# Redesigning a Minibinder Against a Kribbella Oxidoreductase, One Mutant at a Time

The target is an LLM class flavin-dependent oxidoreductase from Kribbella.

Target sequence: MTTAERQVPAAAGRGSSREVDYTRPLLLGYILKHLLMTDGELADTKVQLEEFAEVEGFAMGTIYTEETATTPAAFEALIEAVNRYEVTTVVIPGQLHFSALAITHNVKDTFERATGARVVIASSLP

Starting minibinder sequence: SLPPRTQRAIREYEVRFGRLAAELAEATRAGSPRADELMEQLRSLWREASRELGDSIVYLAPFAMTRVLDALAQ

The predicted pose of the binder on its target:
């Protein structure tokens, strides 16, 4: 098994304010960009998740962003990345970002069962 | 399950969202530039509701998003 390098963070180096610390566990993020969220608010939310990672001791990887389209392609990509890189934790900005996608399903529960990862909420920080 | 104050706040936000969405539907049907102003008012109302309700916003979201989508589909 030779996947110890955790290469995903290196691909996101453009415009990043921080280089990846490979001694920190990898964190992936997810944001639902709903109809009432502006591009500026999306950018601010990404900064919030990056700050959560720094405070909580994670190396911030990809932040997957879902449009309000009918197909949750970013959610599926998140699942694949969590499984591929054996990520243990995913961060979202608040419950809305996992609740609004599946009216008939518990999206958080489905995600945790499918990946084994824990979903945490960044907004719980003071 | 929700505190009574939170339930009342959600109902009051539903009324306010419903009013703005109805105006947006009219503006969209008329092709009026007022639709842009109404979208900004809806965004502002959403920010106010998010600040007040925190995670309880999930109980408002289905109503608010459905009304805005329907209004834009005019």
């Amino acid at each position: 098994m030779t996947t110890a390098e955790r290469q995903v963070p290196a691909a996101a180096g453009r415009g990043s304010s921080r280089e990846v610390d490979y001694t920190r566990p990898l964190l992936l993020g997810y944001i639902l960009k709903h109809l009432l969220m502006t591009d500026g608010e999306l950018a601010d939310t990404k900064v919030q998740l990056e700050e959560f990672a720094e405070v909580e001791g994670f190396a911030m990887g990809t932040i997957y962003t879902e449009e309000t389209a009918t197909t949750p392609a970013a959610f599926e990509a998140l699942i694949e990345a969590v499984n591929r890189y054996e990520v243990t934790t995913v961060v979202i900005p608040g419950q809305l970002h996992f609740s609004a996608l599946a009216i008939t399903h518990n999206v958080k529960d489905t995600f945790e069962r499918a990946t084994g990862a824990r979903v945490v909420i960044a907004s719980s920080l003071p | 399950s929700l505190p009574p104050r939170t339930q009342r706040a959600i109902r009051e936000y539903e009324v306010r969202f419903g009013r703005l969405a109805a105006e947006l539907a009219e503006a969209t049907r008329a092709g009026s530039p007022r639709a842009d102003e109404l979208m900004e008012q809806l965004r502002s109302l959403w920010r106010e509701a998010s600040r007040e309700l925190g995670d309880s916003i999930v109980y408002l979201a289905p109503f608010a998003m459905t009304r805005v989508l329907d209004a834009l589909a005019q």

Every structure and every binding effect described here was computed, not measured at the bench.

## Val68 to Thr

Binding to the target under Val68 to Thr was predicted to be impaired, by a plain margin, so the starting design remained the working design. Val68 sits on the binder's third helix, where it brushed against the target's Leu35 and Leu36. Thr68 made the same light contacts. Elsewhere, the binder's Arg43 gained a hydrogen bond to the backbone of Leu35, while Asp55 lost its hydrogen bond to the backbone of Gln95. One likely factor is polarity: threonine is close to valine in size, but its hydroxyl is less at home beside two leucines.

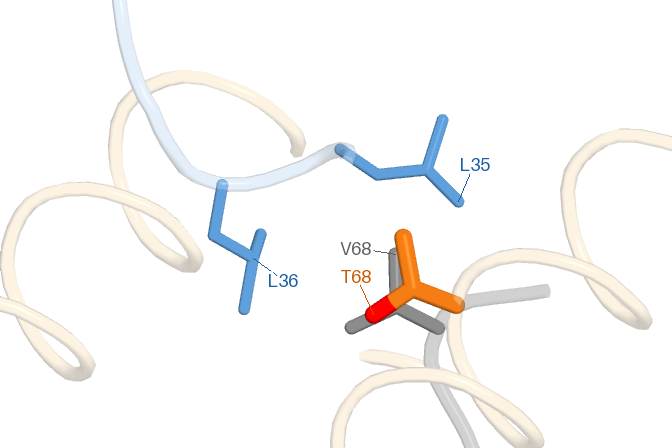
Close-up of Val68 to Thr beside the target's Leu35 and Leu36, with the old side chain in gray, the new one in orange and the target's residues in blue. Dashes in these pictures mark polar contacts in a single prediction; the text goes by what most predictions agree on, which may be fewer bonds.

## Arg43 to Thr

Affinity after Arg43 to Thr was predicted to stand far below that of the working design, which was kept. Arg43, on the second helix, had laid its long side chain against the target's Leu36. The Thr43 mutant gave no binding mode that could be trusted, so there are no new contacts to compare. Threonine is much shorter and carries no charge, and the loss of reach across Leu36 probably mattered.

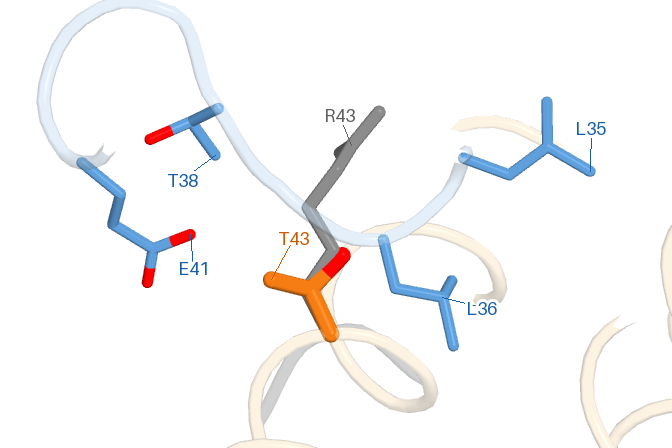
Close-up of Arg43 to Thr, with the mutant laid onto the earlier design's pose, near the target's Leu35, Leu36, Thr38 and Glu41.

## Ile57 to Leu

With Ile57 to Leu in place, the working design was predicted to be much the better binder of the target, and it stayed unchanged. Ile57 lies on the third helix and had only a glancing contact with the target's Leu96. The Leu57 mutant could not be placed reliably on the target. Both side chains are greasy and equal in size, differing only in where they branch. So light a contact does not explain so large a predicted loss.

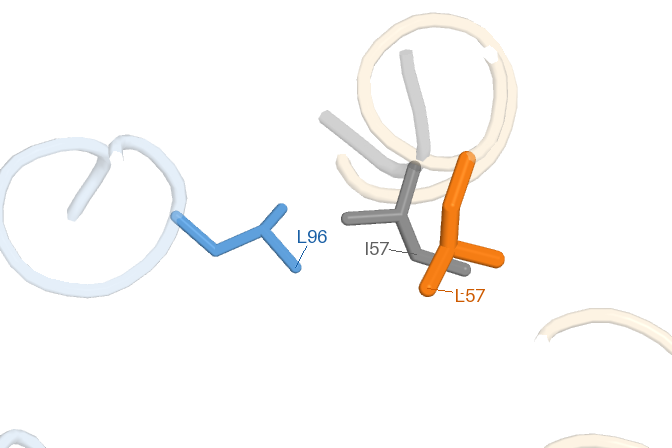
Close-up of Ile57 to Leu beside the target's Leu96.

## Arg43 to Tyr with Arg47 to His

For this binder, the pair Arg43 to Tyr and Arg47 to His was predicted to hinder binding strongly, and neither mutation was carried forward. Both positions are on the second helix. In the working design, Arg43 covered the target's Leu36 and Arg47 formed a salt bridge with the target's Glu41. The double mutant settled into no dependable arrangement. Histidine is shorter than arginine and usually carries little charge, so a weakened pairing with Glu41 is one plausible cause, but this mutant cannot divide the blame between the two mutations.

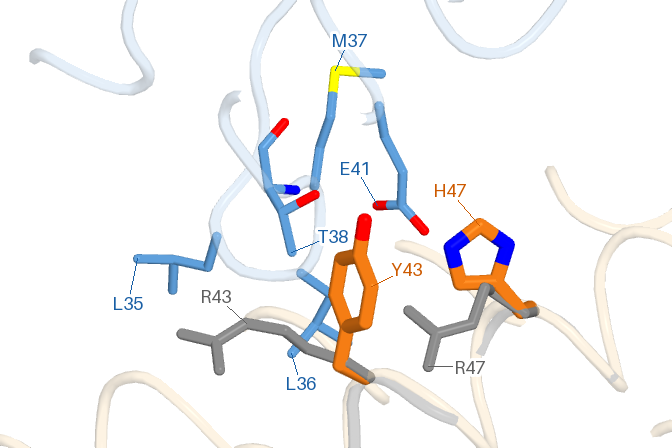
Close-up of Arg43 to Tyr and Arg47 to His, with the mutant laid onto the earlier design's pose, near the target's Leu35, Leu36, Met37, Thr38 and Glu41.

## Met65 to Gln

With Met65 to Gln engineered into the binder, the target was predicted to find it a much looser partner, and the working design stood. Met65, on the third helix, had rested against the target's His34 and Leu36. The Gln65 mutant yielded no believable complex. Glutamine is about as long as methionine but ends in a polar amide, which probably suits a leucine-lined surface less well.

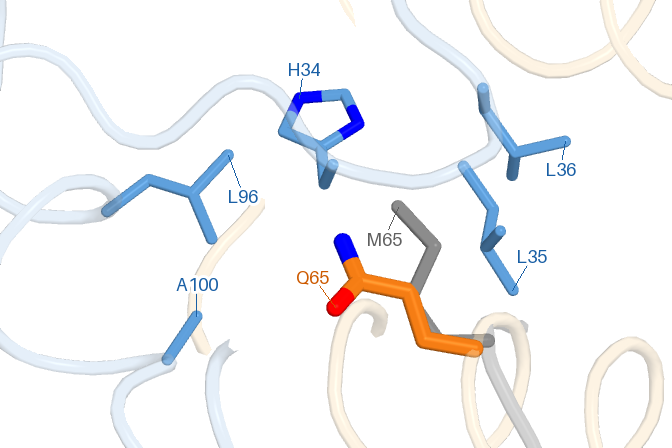
Close-up of Met65 to Gln near the target's His34, Leu35, Leu36, Leu96 and Ala100.

## Asp55 to Ser

Binding under Asp55 to Ser was predicted to be impaired, plainly though not drastically, and the aspartate was retained. Asp55 is near the start of the third helix. It had touched the target's Gln95 and made a hydrogen bond to that residue's backbone. Ser55 held no lasting contact with the target. Serine can also form hydrogen bonds, but its shorter side chain probably fell short here.

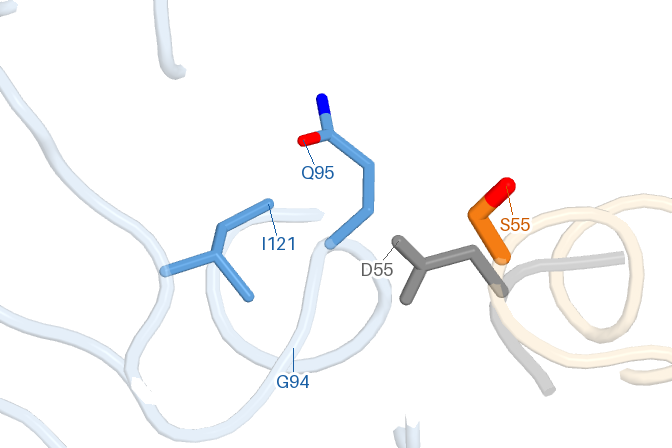
Close-up of Asp55 to Ser near the target's Gly94, Gln95 and Ile121.

## Arg43 to Tyr

Affinity after Arg43 to Tyr alone was predicted to stand far below that of the working design, so Arg43 stayed. This mutant separates one half of the earlier pair: with Arg47 intact, tyrosine at position 43 was enough to bring a large predicted loss. Arg43's cover over the target's Leu36 was again replaced by no reliable pose. Tyrosine is large, so bulk alone evidently does not substitute for arginine; its rigid, uncharged ring may be a poor stand-in for a flexible, charged chain.

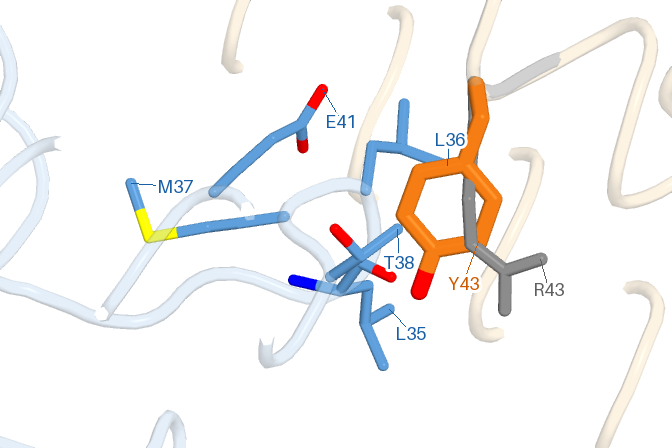
Close-up of Arg43 to Tyr, with the mutant laid onto the earlier design's pose, near the target's Leu35, Leu36, Met37, Thr38 and Glu41.

## Arg47 to Thr with Leu69 to Ile

With Arg47 to Thr and Leu69 to Ile together, the working design was predicted to be much the better binder, and both original residues were kept. Arg47 had provided the salt bridge to the target's Glu41, while Leu69, late in the third helix, had covered the target's Leu35. The double mutant produced no convincing complex. Threonine cannot replace arginine's positive charge, which offers a likely reason, though the contribution of Leu69 to Ile remains unresolved.

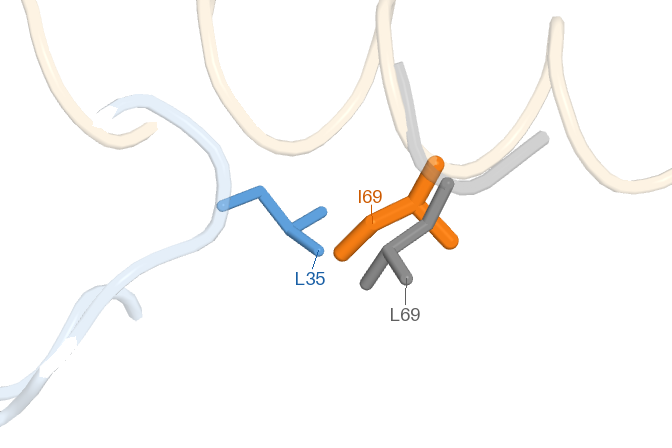
Close-up of Leu69 to Ile beside the target's Leu35.

## Ser50 to Met with Leu69 to Gln

For this binder, Ser50 to Met and Leu69 to Gln together were predicted to help binding, by a plain margin, and the double mutant became the working design. Ser50, toward the end of the second helix, had held no steady contact with the target; Met50 reached Pro126 lightly. Gln69 still lay against the target's Leu35, as Leu69 had. Arg43 also gained contact with the target's Thr38, while Asp55 lost its hydrogen bond to the backbone of Gln95. Methionine's longer, greasy chain may have helped by reaching the proline, but the two mutations were never tested apart, so the credit is shared.

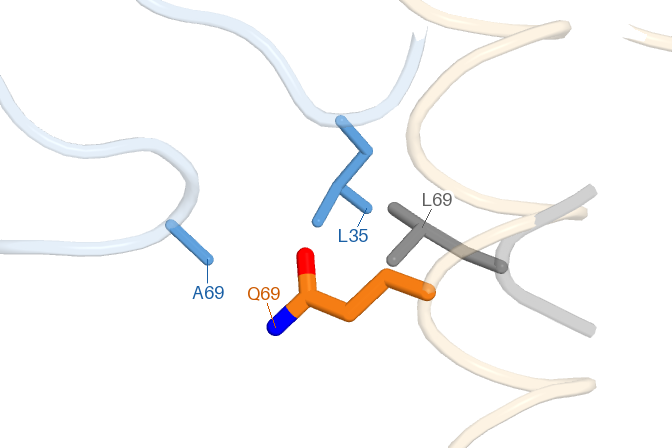
Close-up of Leu69 to Gln near the target's Leu35 and Ala69.

## Asp55 to Asn

With Asp55 to Asn engineered into the new working design, the target was predicted to find it a tighter partner. The gain was plain, and Asn55 was carried forward. Asp55 had been resting against the target's Gln95, its hydrogen bond already gone. Asn55 touched Gln95 and Pro126 only lightly, while neighboring Ile57 gained a firmer contact with Pro126. Asparagine nearly matches aspartate in size but has no negative charge. Shedding that charge while keeping more length than serine may explain why this replacement fared better than Ser55 had.

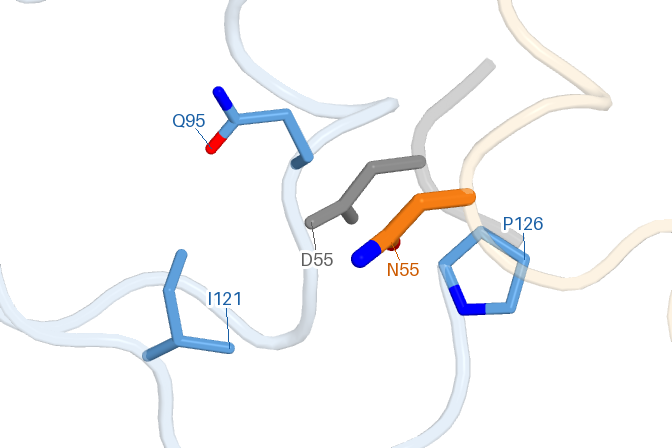
Close-up of Asp55 to Asn near the target's Gln95, Ile121 and Pro126.

## Arg47 to Met with Val58 to Ala

Binding under Arg47 to Met and Val58 to Ala was predicted to be severely impaired, and the working design did not change. Arg47 held its salt bridge to the target's Glu41, and Val58, on the third helix, was packed against Leu96 and Ser99. No trustworthy pose emerged for the double mutant. Methionine has length but no charge to offer Glu41, and alanine is smaller than valine; either loss could have contributed, and the pair does not say which mattered more.

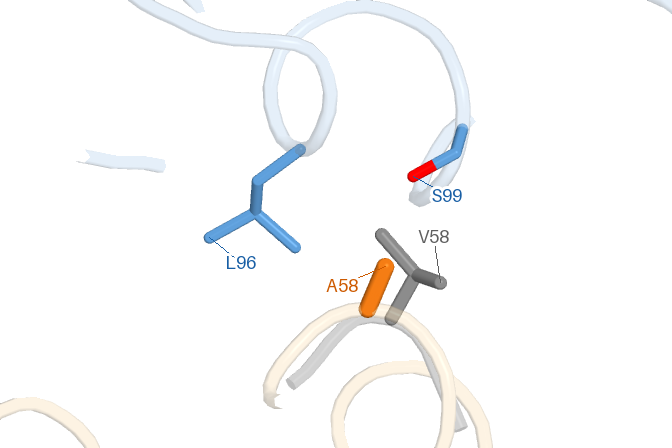
Close-up of Val58 to Ala beside the target's Leu96 and Ser99.

## Ile57 to Tyr

Affinity after Ile57 to Tyr was predicted to stand far below that of the working design, so isoleucine was kept. Ile57 had been packed against the target's Pro126. Tyr57 lay against Leu96 instead. Around it, Phe17 lost its contact with Leu36, and Val58 lost its contacts with Leu96 and Ser99. Tyrosine's much greater bulk probably disturbed these neighbors, so that one new contact came at the price of several old ones.

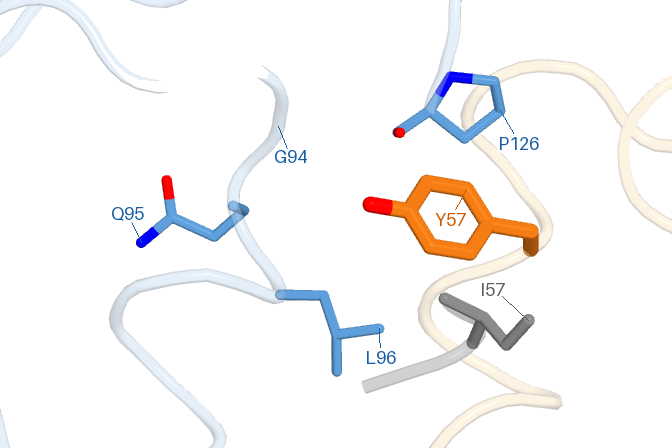
Close-up of Ile57 to Tyr near the target's Gly94, Gln95, Leu96 and Pro126.

## Ala61 to Phe

With Ala61 to Phe in place, the previous working design was predicted to be outperformed by a large margin, and Phe61 was carried forward. Ala61, midway along the third helix, had barely met the target's Leu96. Phe61 packed against Leu32, His34, Leu96 and Ala100. Asn55 also made firmer contact with Gln95, Ile57 with Leu96, and Met65 with Leu35. A large, greasy ring in place of a single methyl group probably filled space that alanine had left poorly used.

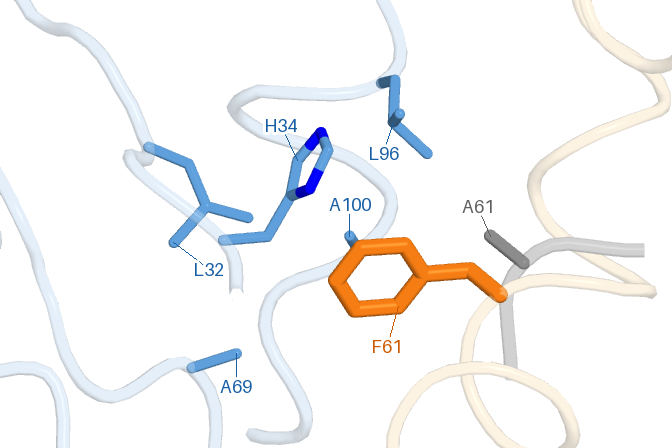
Close-up of Ala61 to Phe near the target's Leu32, His34, Ala69, Leu96 and Ala100.

## Phe61 to Tyr

For this binder, Phe61 to Tyr was predicted to be binding-neutral, and the working design kept its phenylalanine. Tyr61 packed against the same four target residues: Leu32, His34, Leu96 and Ala100. The two side chains share an aromatic ring, and tyrosine adds one hydroxyl. The ring's contacts probably dominate here, with the added polar group bringing neither a clear benefit nor a clear cost.

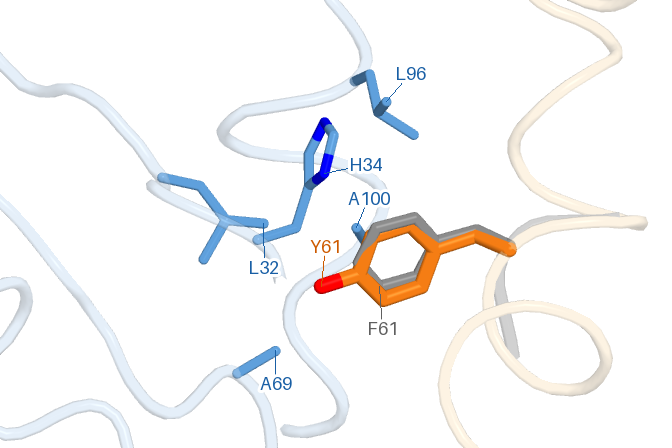
Close-up of Phe61 to Tyr near the target's Leu32, His34, Ala69, Leu96 and Ala100.

## Leu42 to Gln

With Leu42 to Gln engineered into the binder, the target was predicted to find it a far looser partner, and Leu42 was retained. This second-helix residue had only skimmed the target's Leu36. The Gln42 mutant gave no dependable complex. Exchanging a greasy side chain for a polar one may be unfavorable beside Leu36, but the slight original contact does not account for the size of the predicted loss.

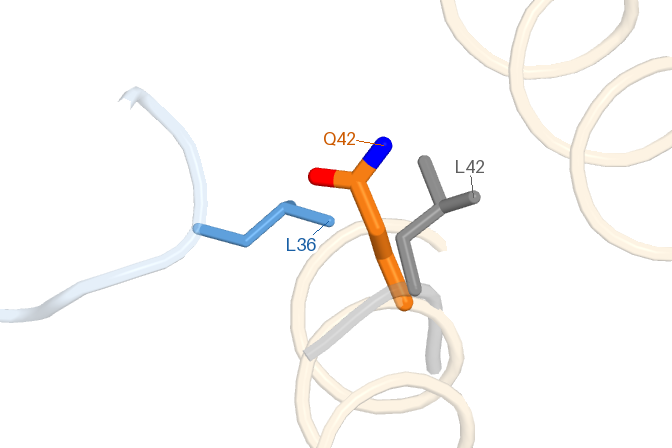
Close-up of Leu42 to Gln, with the mutant laid onto the earlier design's pose, beside the target's Leu36.

## Met65 to Leu

Binding under Met65 to Leu was predicted to be impaired, by a plain margin, and methionine stayed in the working design. Met65 had spanned the target's His34, Leu35 and Leu36; Leu65 kept only Leu35. Arg43 gained a hydrogen bond to the backbone of Leu35, yet the overall prediction still fell. Leucine is greasy too, but shorter, so reduced reach is the likely reason.

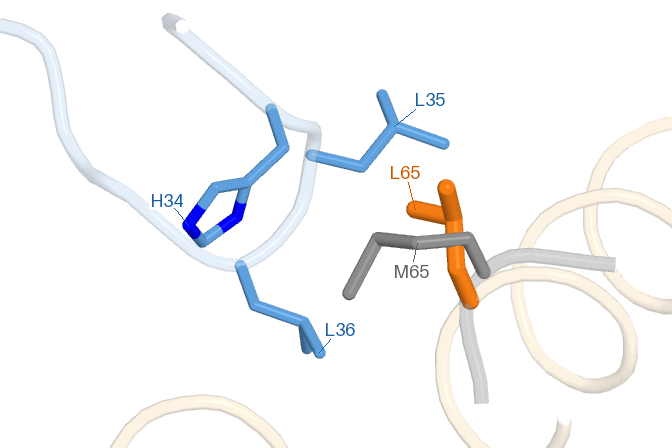
Close-up of Met65 to Leu near the target's His34, Leu35 and Leu36.

## The best design

The best design was the Phe61 mutant, which also carried Met50, Asn55 and Gln69. It was predicted to bind far better than the starting design, with a confidently modelled interface.

Final minibinder sequence: SLPPRTQRAIREYEVRFGRLAAELAEATRAGSPRADELMEQLRSLWREAMRELGNSIVYLFPFAMTRVQDALAQ

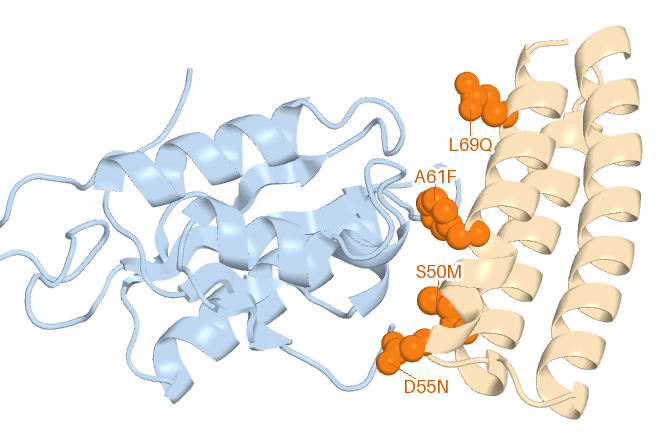
The whole final complex, with the target in pale blue, the binder in pale orange, and the side chains that differ from the start shown as orange spheres.

## What this target wants from a binder

The predictions favor a mostly greasy third helix set against the target's Leu32, His34, Leu35, Leu36, Leu96 and Ala100. Position 61 is the clearest lesson: it wants a large aromatic side chain, and phenylalanine and tyrosine served about equally well. Position 65 wants methionine's combination of length and greasiness, since a polar glutamine and a shorter leucine were both predicted to be worse. Position 57 favors isoleucine over leucine or tyrosine, and position 68 favors valine over threonine.

On the second helix, Arg43 is worth keeping for its cover over Leu36 and, in the final design, Thr38; neither threonine nor tyrosine replaced it. Leu42 also merits caution, even though its direct contact was slight. Arg47 pairs with the target's Glu41, and a positive charge there makes chemical sense. Still, its replacements were always tested alongside another mutation, so its separate importance is not settled. The same doubt covers Val58, whose only replacement, alanine, came paired with a change at Arg47.

At the edge near Gln95 and Pro126, position 55 favors asparagine, which is neutral like serine but longer, over both aspartate and serine. Met50 and Gln69 are a favorable pair, with Met50 resting on Pro126 and Gln69 on Leu35, but their individual effects remain unknown. Gln69 also shows that a polar residue can be tolerated beside Leu35, so the warning against polarity applies position by position: the predictions speak against glutamine at 42 and 65, not everywhere.